The starting design is a 63-residue minibinder, two helices joined by an acidic loop, set against cytidylate kinase from Eubacteriales.

Target: MIITIGRECGCGGNTIGRMLADNYGIPFYDKKAIIEIAKEKGIYERMPNFFAETPVNSLLYAIAAGEGDSDILQIPIRALKEIIPEKEFILLGRCGNYAYRGYPEMVSVFLAGDKNLRIDRIMKTHNIGRREAEKTVTETDTRRASFQKYYTGEQWGLAKHYGLCIDSSRLGIDASVDMIKDYIGIMLSKN

Starting binder: RRLSPEARRAAALINFASWFIDWFADPDDEDDGELDEDEREAVAFLSRVREAAVALLERLLNN

Here is the predicted structure of the unmutated complex.
């Protein structure tokens, strides 16, 4: 089972994702998890001919030197799939709904909510004032939308691109986790 | 309008580095939004890779 979680800034995506991973006993992949894998794989090997003065991991060079007529925009998506070796996991963000589309037992979730509630959450979790929190929320949502459009051509947060869209800001963390688990339970019972 | 193999490799490195830099710099909802040392190191490394790849691509396209 693969669960992908897209989200607006301030919707509790990291906490919801970790709780789901703990409930199912499967890995949770966010940016920190990917950095740990990169460190374990020894990404600092040197490439003497192309980047002689800059260390370049041999894995990064091999990915970049990959052969074929693949769209250049799809290379990072392929690399992500090679970095994540498991068959069951939760992925937070990074066009996960597009990257894993058509996989067996794939569940795509999008977390959204009222902007003021999301700003309030960021004020608390980042320990910052409202003006700064509003800037963070606005810039993050804009960057995430632009990222999705650039790499996939799809609109970020558009309901038809997800199996489940929920208002996590109104439900809160625990109820959002329960609703996602109920959705997955129904989906699996239809097989 | 095919790119040379070298230009394709440079573009691939630019896209690869850009994807992960954006991810690692994206703020987490649940902490203070500051990058830790490992995150800063990863972003710095990938930024150097991208900078070199951009410079190479520019040379290839201008010749």
């Amino acid at each position: 089972m693969i669960i992908t979680i897209g989200r607006e800034c301030g919707c509790g995506g990291n906490t919801i994702g970790r709780m789901l991973a703990d409930n199912y006993g499967i890995p949770f992949y966010d940016k920190k998890a990917i950095i740990e894998i990169a460190k374990e794989k020894g990404i600092y090997e040197r490439m003497p001919n192309f980047f002689a003065e800059t260390p370049v991991n041999s894995l990064l060079y091999a990915i970049a030197a990959g052969e074929g007529d693949s769209d250049i925009l799809q290379i990072p998506i392929r690399a992500l799939k090679e970095i994540i070796p498991e068959k069951e996991f939760i992925l937070l963000g990074r066009c996960g709904n597009y990257a894993y589309r058509g996989y067996p037992e794939m569940v795509s979730v999008f977390l959204a909510g009222d902007k003021n509630l999301r700003i309030d959450r960021i004020m608390k979790t980042h320990n910052i004032g409202r003006r700064e929190a509003e800037k963070t929320v606005t810039e993050t949502d804009t960057r995430r939308a632009s990222f999705q459009k650039y790499y996939t051509g799809e609109q970020w947060g558009l309901a038809k691109h997800y199996g489940l869209c929920i208002d996590s800001s109104r439900l809160g963390i625990d109820a959002s986790v329960d609703m996602i688990k109920d959705y997955i339970g129904i989906m699996l019972s239809k097989n | 309008r095919r790119l040379s193999p070298e230009a394709r490799r440079a573009a691939a490195l630019i896209n690869f580095a850009s994807w992960f830099i954006d991810w690692f710099a994206d703020p987490d909802d649940e902490d203070d939004g500051e990058l830790d040392e490992d995150e800063r190191e990863a972003v710095a490394f990938l930024s150097r890779v991208r900078e070199a790849a951009v410079a190479l691509l520019e040379r290839l396209l201008n010749n």

The binder's first helix lays F16, W19, F20 and W23 against a largely hydrophobic surface that includes the target's I34, P76, L80 and F147. The loop reaches the target's glycine-rich stretch at G10 to G13 and nearby arginines, while the second helix runs past the target's I35, Y44 and F51. All structures and binding changes here are computational predictions, unconfirmed by measurement. Each mutant is compared with the baseline, the best design so far, and mutated positions always belong to the binder.

If F to Y at position 24 were the only difference from the baseline, would predicted binding remain the same? Yes, roughly. At the end of the first helix, tyrosine keeps phenylalanine's contacts with the target's K31 and I35. It trades packing on the target's I34 for a hydrogen bond to Y44, with no evident net benefit, so F24 stays.

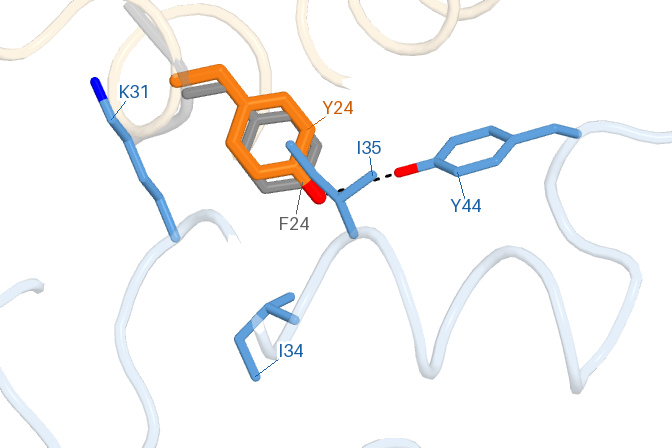
F to Y at position 24, with the old side chain in gray, the new in orange, and target K31, I34, I35 and Y44 in blue. These views use one predicted model apiece and draw its polar contacts as dashes; some don't hold up in repeat predictions, and the text doesn't count them.

I need a binder at least as good as the baseline. Does D to R at position 29, with E to M at 39 and E to W at 41, clear that bar? No, it is predicted to fall far short, and its placement is unreliable. The loop's D29 had hydrogen-bonded to the target's backbone at G10 to G12, a site probably ill suited to a long cation. Methionine also removes the second helix's salt bridge to target K31, so the blame cannot be assigned.

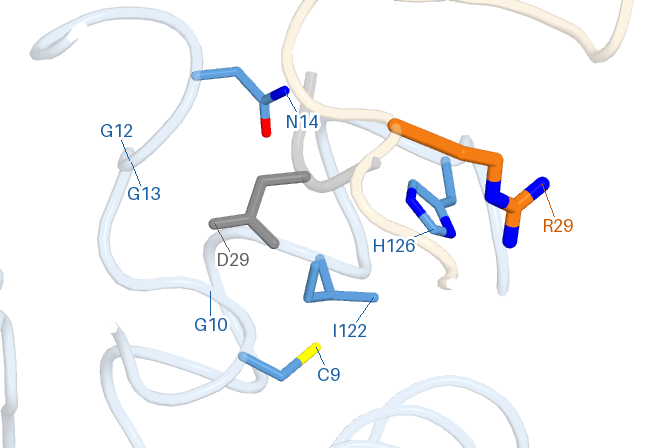
D to R at position 29, overlaid on the baseline's pose near target G10, G12 and N14.

Before I order D to S at position 38, does it hurt predicted binding? No, it is essentially neutral. On the second helix, aspartate pairs with the target's K39 but also lies near its negative E36. Serine gives up both attraction and repulsion, which may cancel. The baseline stands.

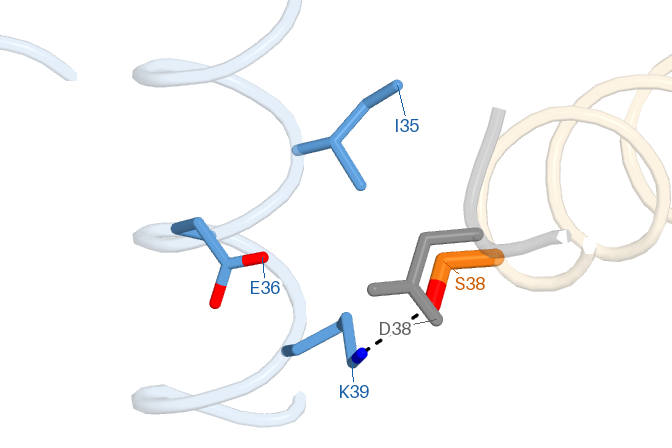
D to S at position 38, beside target I35, E36 and K39.

With N to D at position 15, E to Y at 30 and L to I at 56, would binding remain the same? No, it is predicted to decrease. Tyrosine loses the loop glutamate's hydrogen bond to target T15 and salt bridge to R121. D15 only grazes the target's I72 and Y150, which asparagine engaged, while I56 shifts from target F50 to F51. Either of the losses could be responsible.

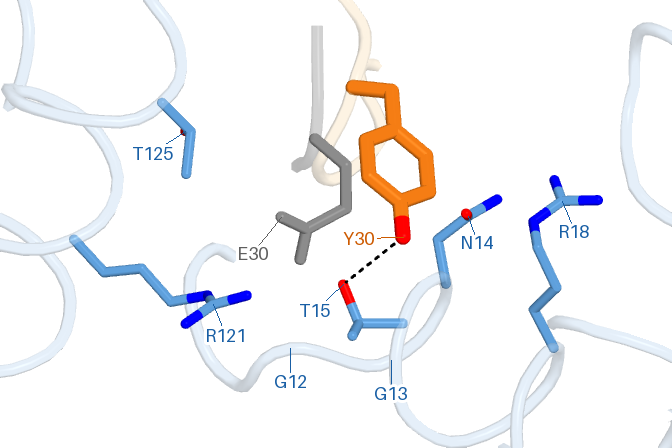
E to Y at position 30, near target N14, T15 and R121.

Does a mutant with A to V at position 12, N to G at 15 and A to M at 53 at least match the baseline? No, its predicted binding falls short. V12 adds packing on target I75, and M53 on F51. Glycine, however, gives up position 15's hold on the target's I72 and Y150 and tends to destabilize helices, which may outweigh those gains.

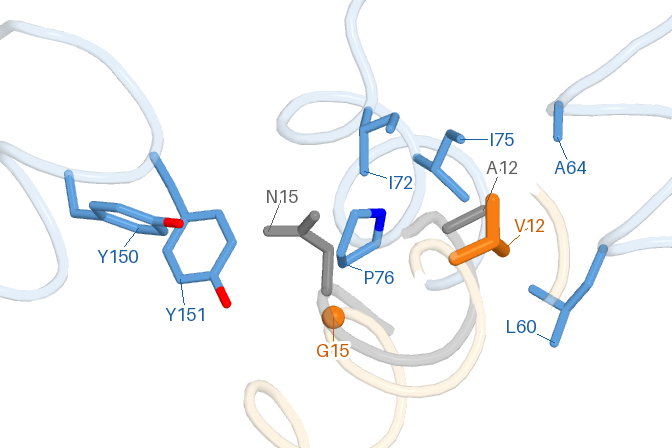
N to G at position 15 and A to V at 12, with target A64, I72, I75 and Y150.

Would A to V at position 11, together with A to M at 53, hurt? Yes, predicted binding suffers. On the first helix, valine touches target I72 just as alanine did, and on the second, methionine finds no stable partner. The added bulk brings no new packing, while the binder's D26 loses its salt bridge to target R143.

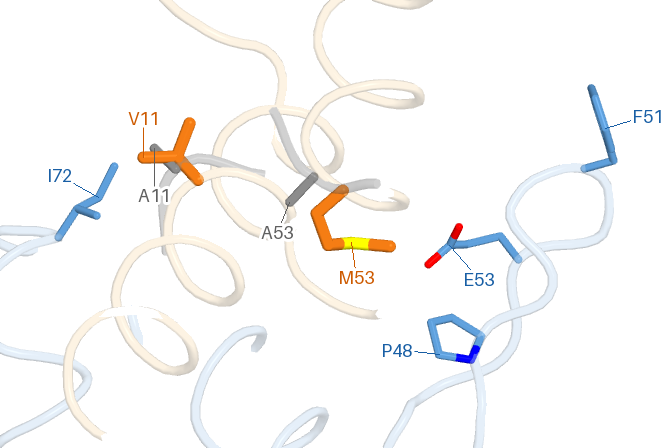
A to V at position 11 and A to M at 53, with target F51 and I72.

If W to Q at position 23 and P to Q at 27 were the only differences, would binding hold steady? No, it is expected to decrease. Tryptophan fills a site lined by the target's K31, I34, L80, L91 and R94, of which glutamine reaches only R94. In the loop, position 27 moves from target T140 to H126, and the whole binder shifts. Losing the large ring is a plausible cause, though it is not tested alone.

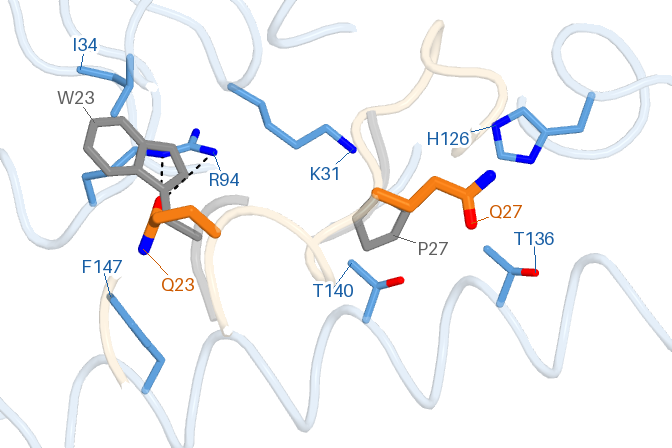
W to Q at position 23 and P to Q at 27, with target I34, R94, H126 and T140.

I want to equal the baseline or better. Will A to P at position 12 with F to A at 24 do? No, it falls far short in the prediction, which cannot place it with confidence. Proline likely distorts the first helix where alanine met target A64, and A24 lacks the ring that covered the target's K31, I34 and I35.

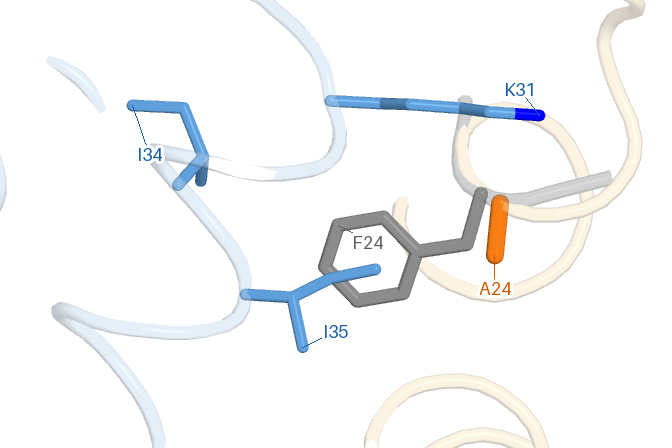
F to A at position 24, beside target K31, I34 and I35.

Before I order D to F at position 22, D to Y at 28 and G to A at 33, do they hurt? Yes, predicted binding suffers, and the pose is uncertain. Phenylalanine cannot reproduce the salt bridges from the first helix's D22 to target R94 and R143. In the loop, D28 had hydrogen-bonded to target N14, and G33 skimmed H126. Lost charge or a constrained loop could be the cause.

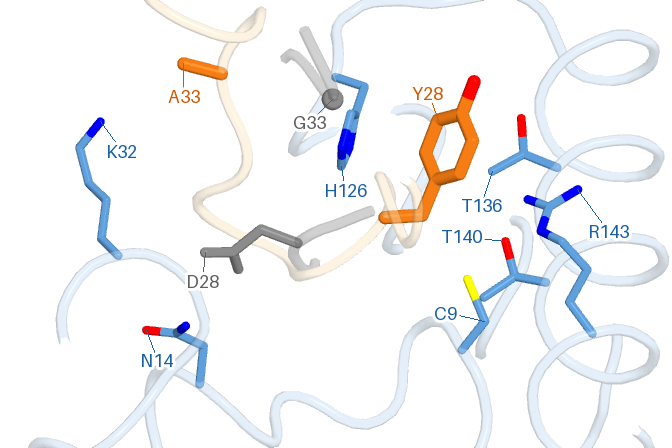
D to Y at position 28 and G to A at 33, near target N14, K32 and H126.

Would binding be unchanged by D to N at position 32, D to L at 38 and E to I at 41? No, the model has it decreasing. The loop's N32 settles against target H126, L38 exchanges a salt bridge for packing on target I35 and K39, and I41 makes no lasting contact. These contacts do not explain the drop, although shedding negative charge near a basic surface may contribute.

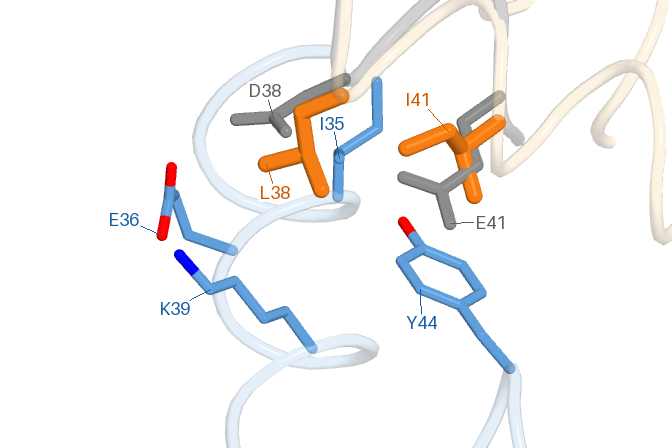
D to L at position 38 and E to I at 41, with target I35, K39 and Y44.

Does D to S at position 29, with D to P at 36, clear the baseline's bar? No, it is predicted to fall short, with no dependable pose. Serine is small where the earlier arginine was large, but both lack the carboxylate that accepts hydrogen bonds from the target's backbone around G10. That suggests the acid matters, though proline may also disturb the loop near target K32.

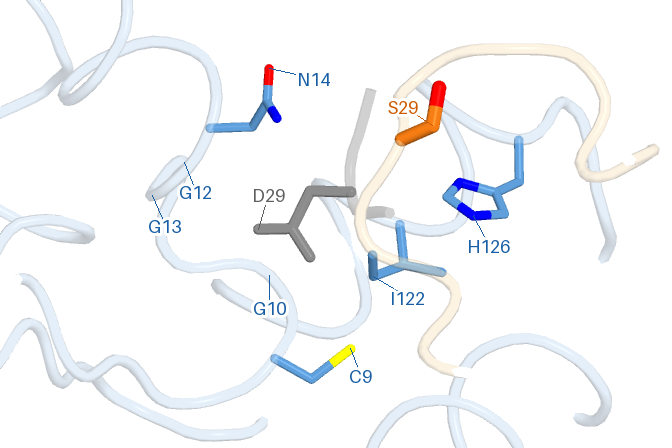
D to S at position 29, near target G10, G12 and N14.

Is there any harm in ordering N to I at position 15? No, it actually helps predicted binding. Asparagine touched target I72 and hydrogen-bonded to Y150 and Y151, whereas isoleucine packs against I72, L73 and P76. This patch seems to reward nonpolar bulk, which also fits the looser contacts of aspartate and glycine here. I15 joins the baseline.

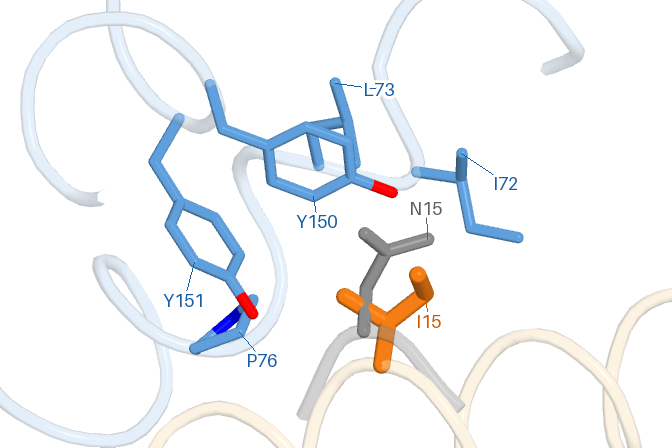
N to I at position 15, among target I72, L73, P76, Y150 and Y151.

If the baseline took A to G at position 12, W to F at 19 and L to E at 56, would binding remain the same? No, it is predicted to increase. The smaller F19 keeps the target's P76, F147 and Y151 but releases I77, R94 and C95, and the neighboring F20 gains target P76 and L80. G12 leaves target A64, while E56 still rests on F51. The first helix may seat better with less bulk, but no mutation can be singled out, and all three carry forward.

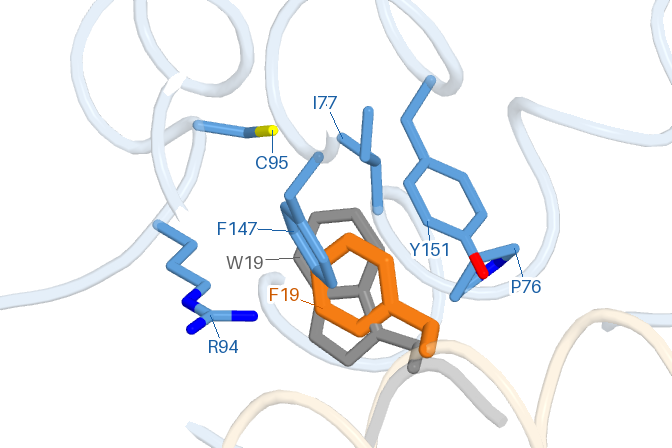
W to F at position 19, with target P76, R94, F147 and Y151.

I need at least the baseline's binding. Does L to V at position 13 with E to D at 41 deliver? Yes, it approximately matches it in the prediction. Valine keeps the first helix's contact with target F50 but loses L60, and position 41 was scarcely engaged anyway. Shortening both is tolerated, but neither mutation is kept.

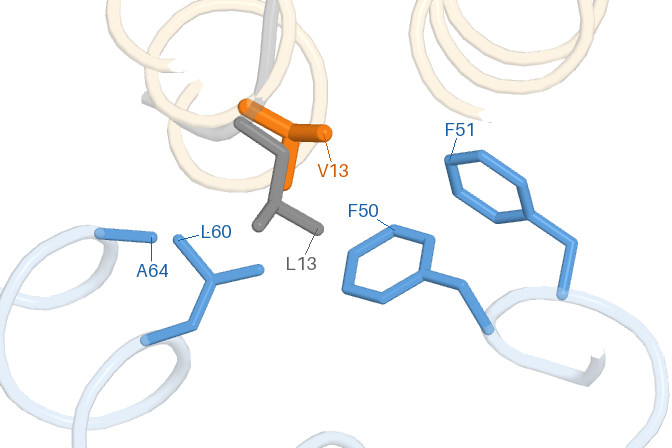
L to V at position 13, near target F50 and L60.

Before I order L to Y at position 13 and D to E at 26, do they hurt? No, they help, according to the prediction. Tyrosine keeps target F50 and exchanges L60 for M47 and Y61, neighbors that suit an aromatic ring. In the loop, glutamate preserves aspartate's salt bridges to target R94, R143 and R144. The new packing is a plausible source of the gain, but the mutations are not separated, and both enter the baseline.

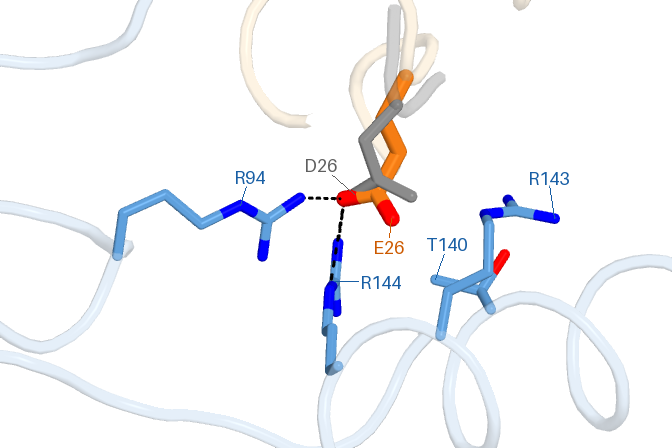
D to E at position 26, with target R94, R143 and R144.

With F to M at position 16 and F to I at 19, would binding stay as it is? No, it is predicted to decrease sharply, and no trustworthy pose emerges. F16 had packed on the target's I43, I75 and A79, and F19 on P76, F147 and Y151. Both replacements are hydrophobic, so the first helix probably needs the shape of a ring in at least one of these places.

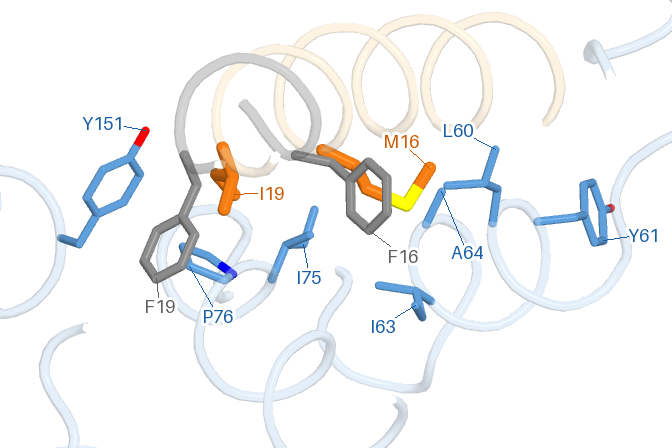
F to I at position 19 and F to M at 16, near target I75, P76 and Y151.

Can Y to G at position 13, E to H at 30 and D to T at 31 meet the baseline's standard? No, predicted binding falls short. Glycine strips away the packing on target M47 and Y61. Histidine merely rests on target N14, where glutamate hydrogen-bonded to the backbone from G12 to T15 and paired with R121. Threonine drops the salt bridge to target K32. Any of these losses could contribute.

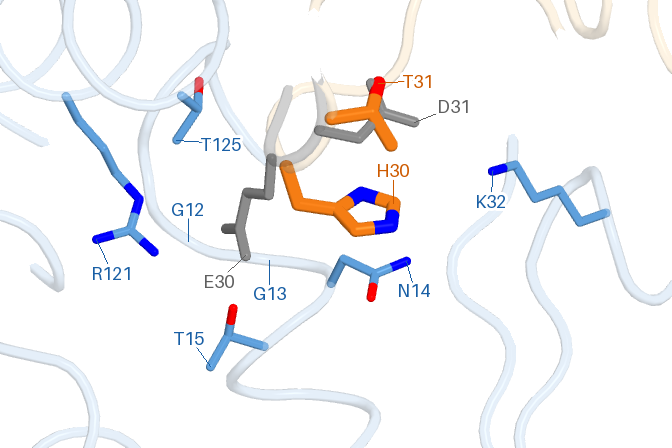
E to H at position 30 and D to T at 31, with target G12, T15, K32 and R121.

The best design overall carries G12, Y13, I15, F19, E26 and E56. It is predicted to bind far better than the starting design, with a confidently modelled interface.

Final binder: RRLSPEARRAAGYIIFASFFIDWFAEPDDEDDGELDEDEREAVAFLSRVREAAVAELERLLNN

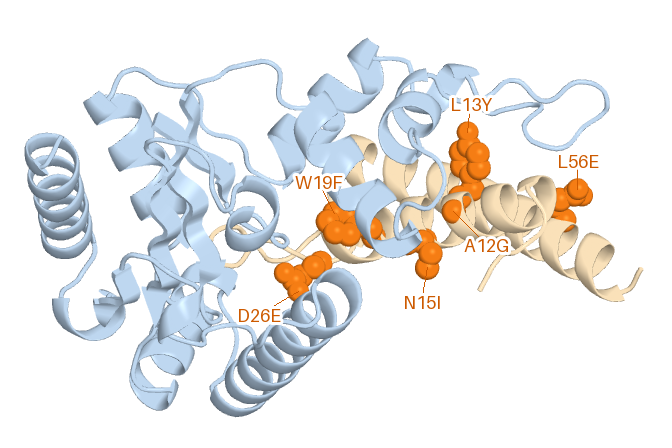
The final complex, with the target in pale blue, the binder in pale orange and side chains that differ from the start as orange spheres.

Against this target, the predictions favor a hydrophobic first helix followed by an acidic loop. The clearest lesson, from a mutation made alone, is isoleucine at binder position 15, facing the target's I72, L73 and P76. Aromatic rings at binder positions 13, 16, 19, 20, 23 and 24 carry much of the remaining packing, with phenylalanine sufficient at 19 and tyrosine tolerated at 24.

In the loop, the predictions favor carboxylates: at 26 for the target's R94, R143 and R144, and at 29 and 30 for its backbone from G10 to T15 and the adjacent arginines. Position 38 on the second helix can do without its charge. The changes to avoid are removing the loop's acids, replacing the rings at 16, 19, 23 or 24 with nonaromatic side chains, and putting proline inside the first helix, though these warnings all rest on mutants with several mutations at once.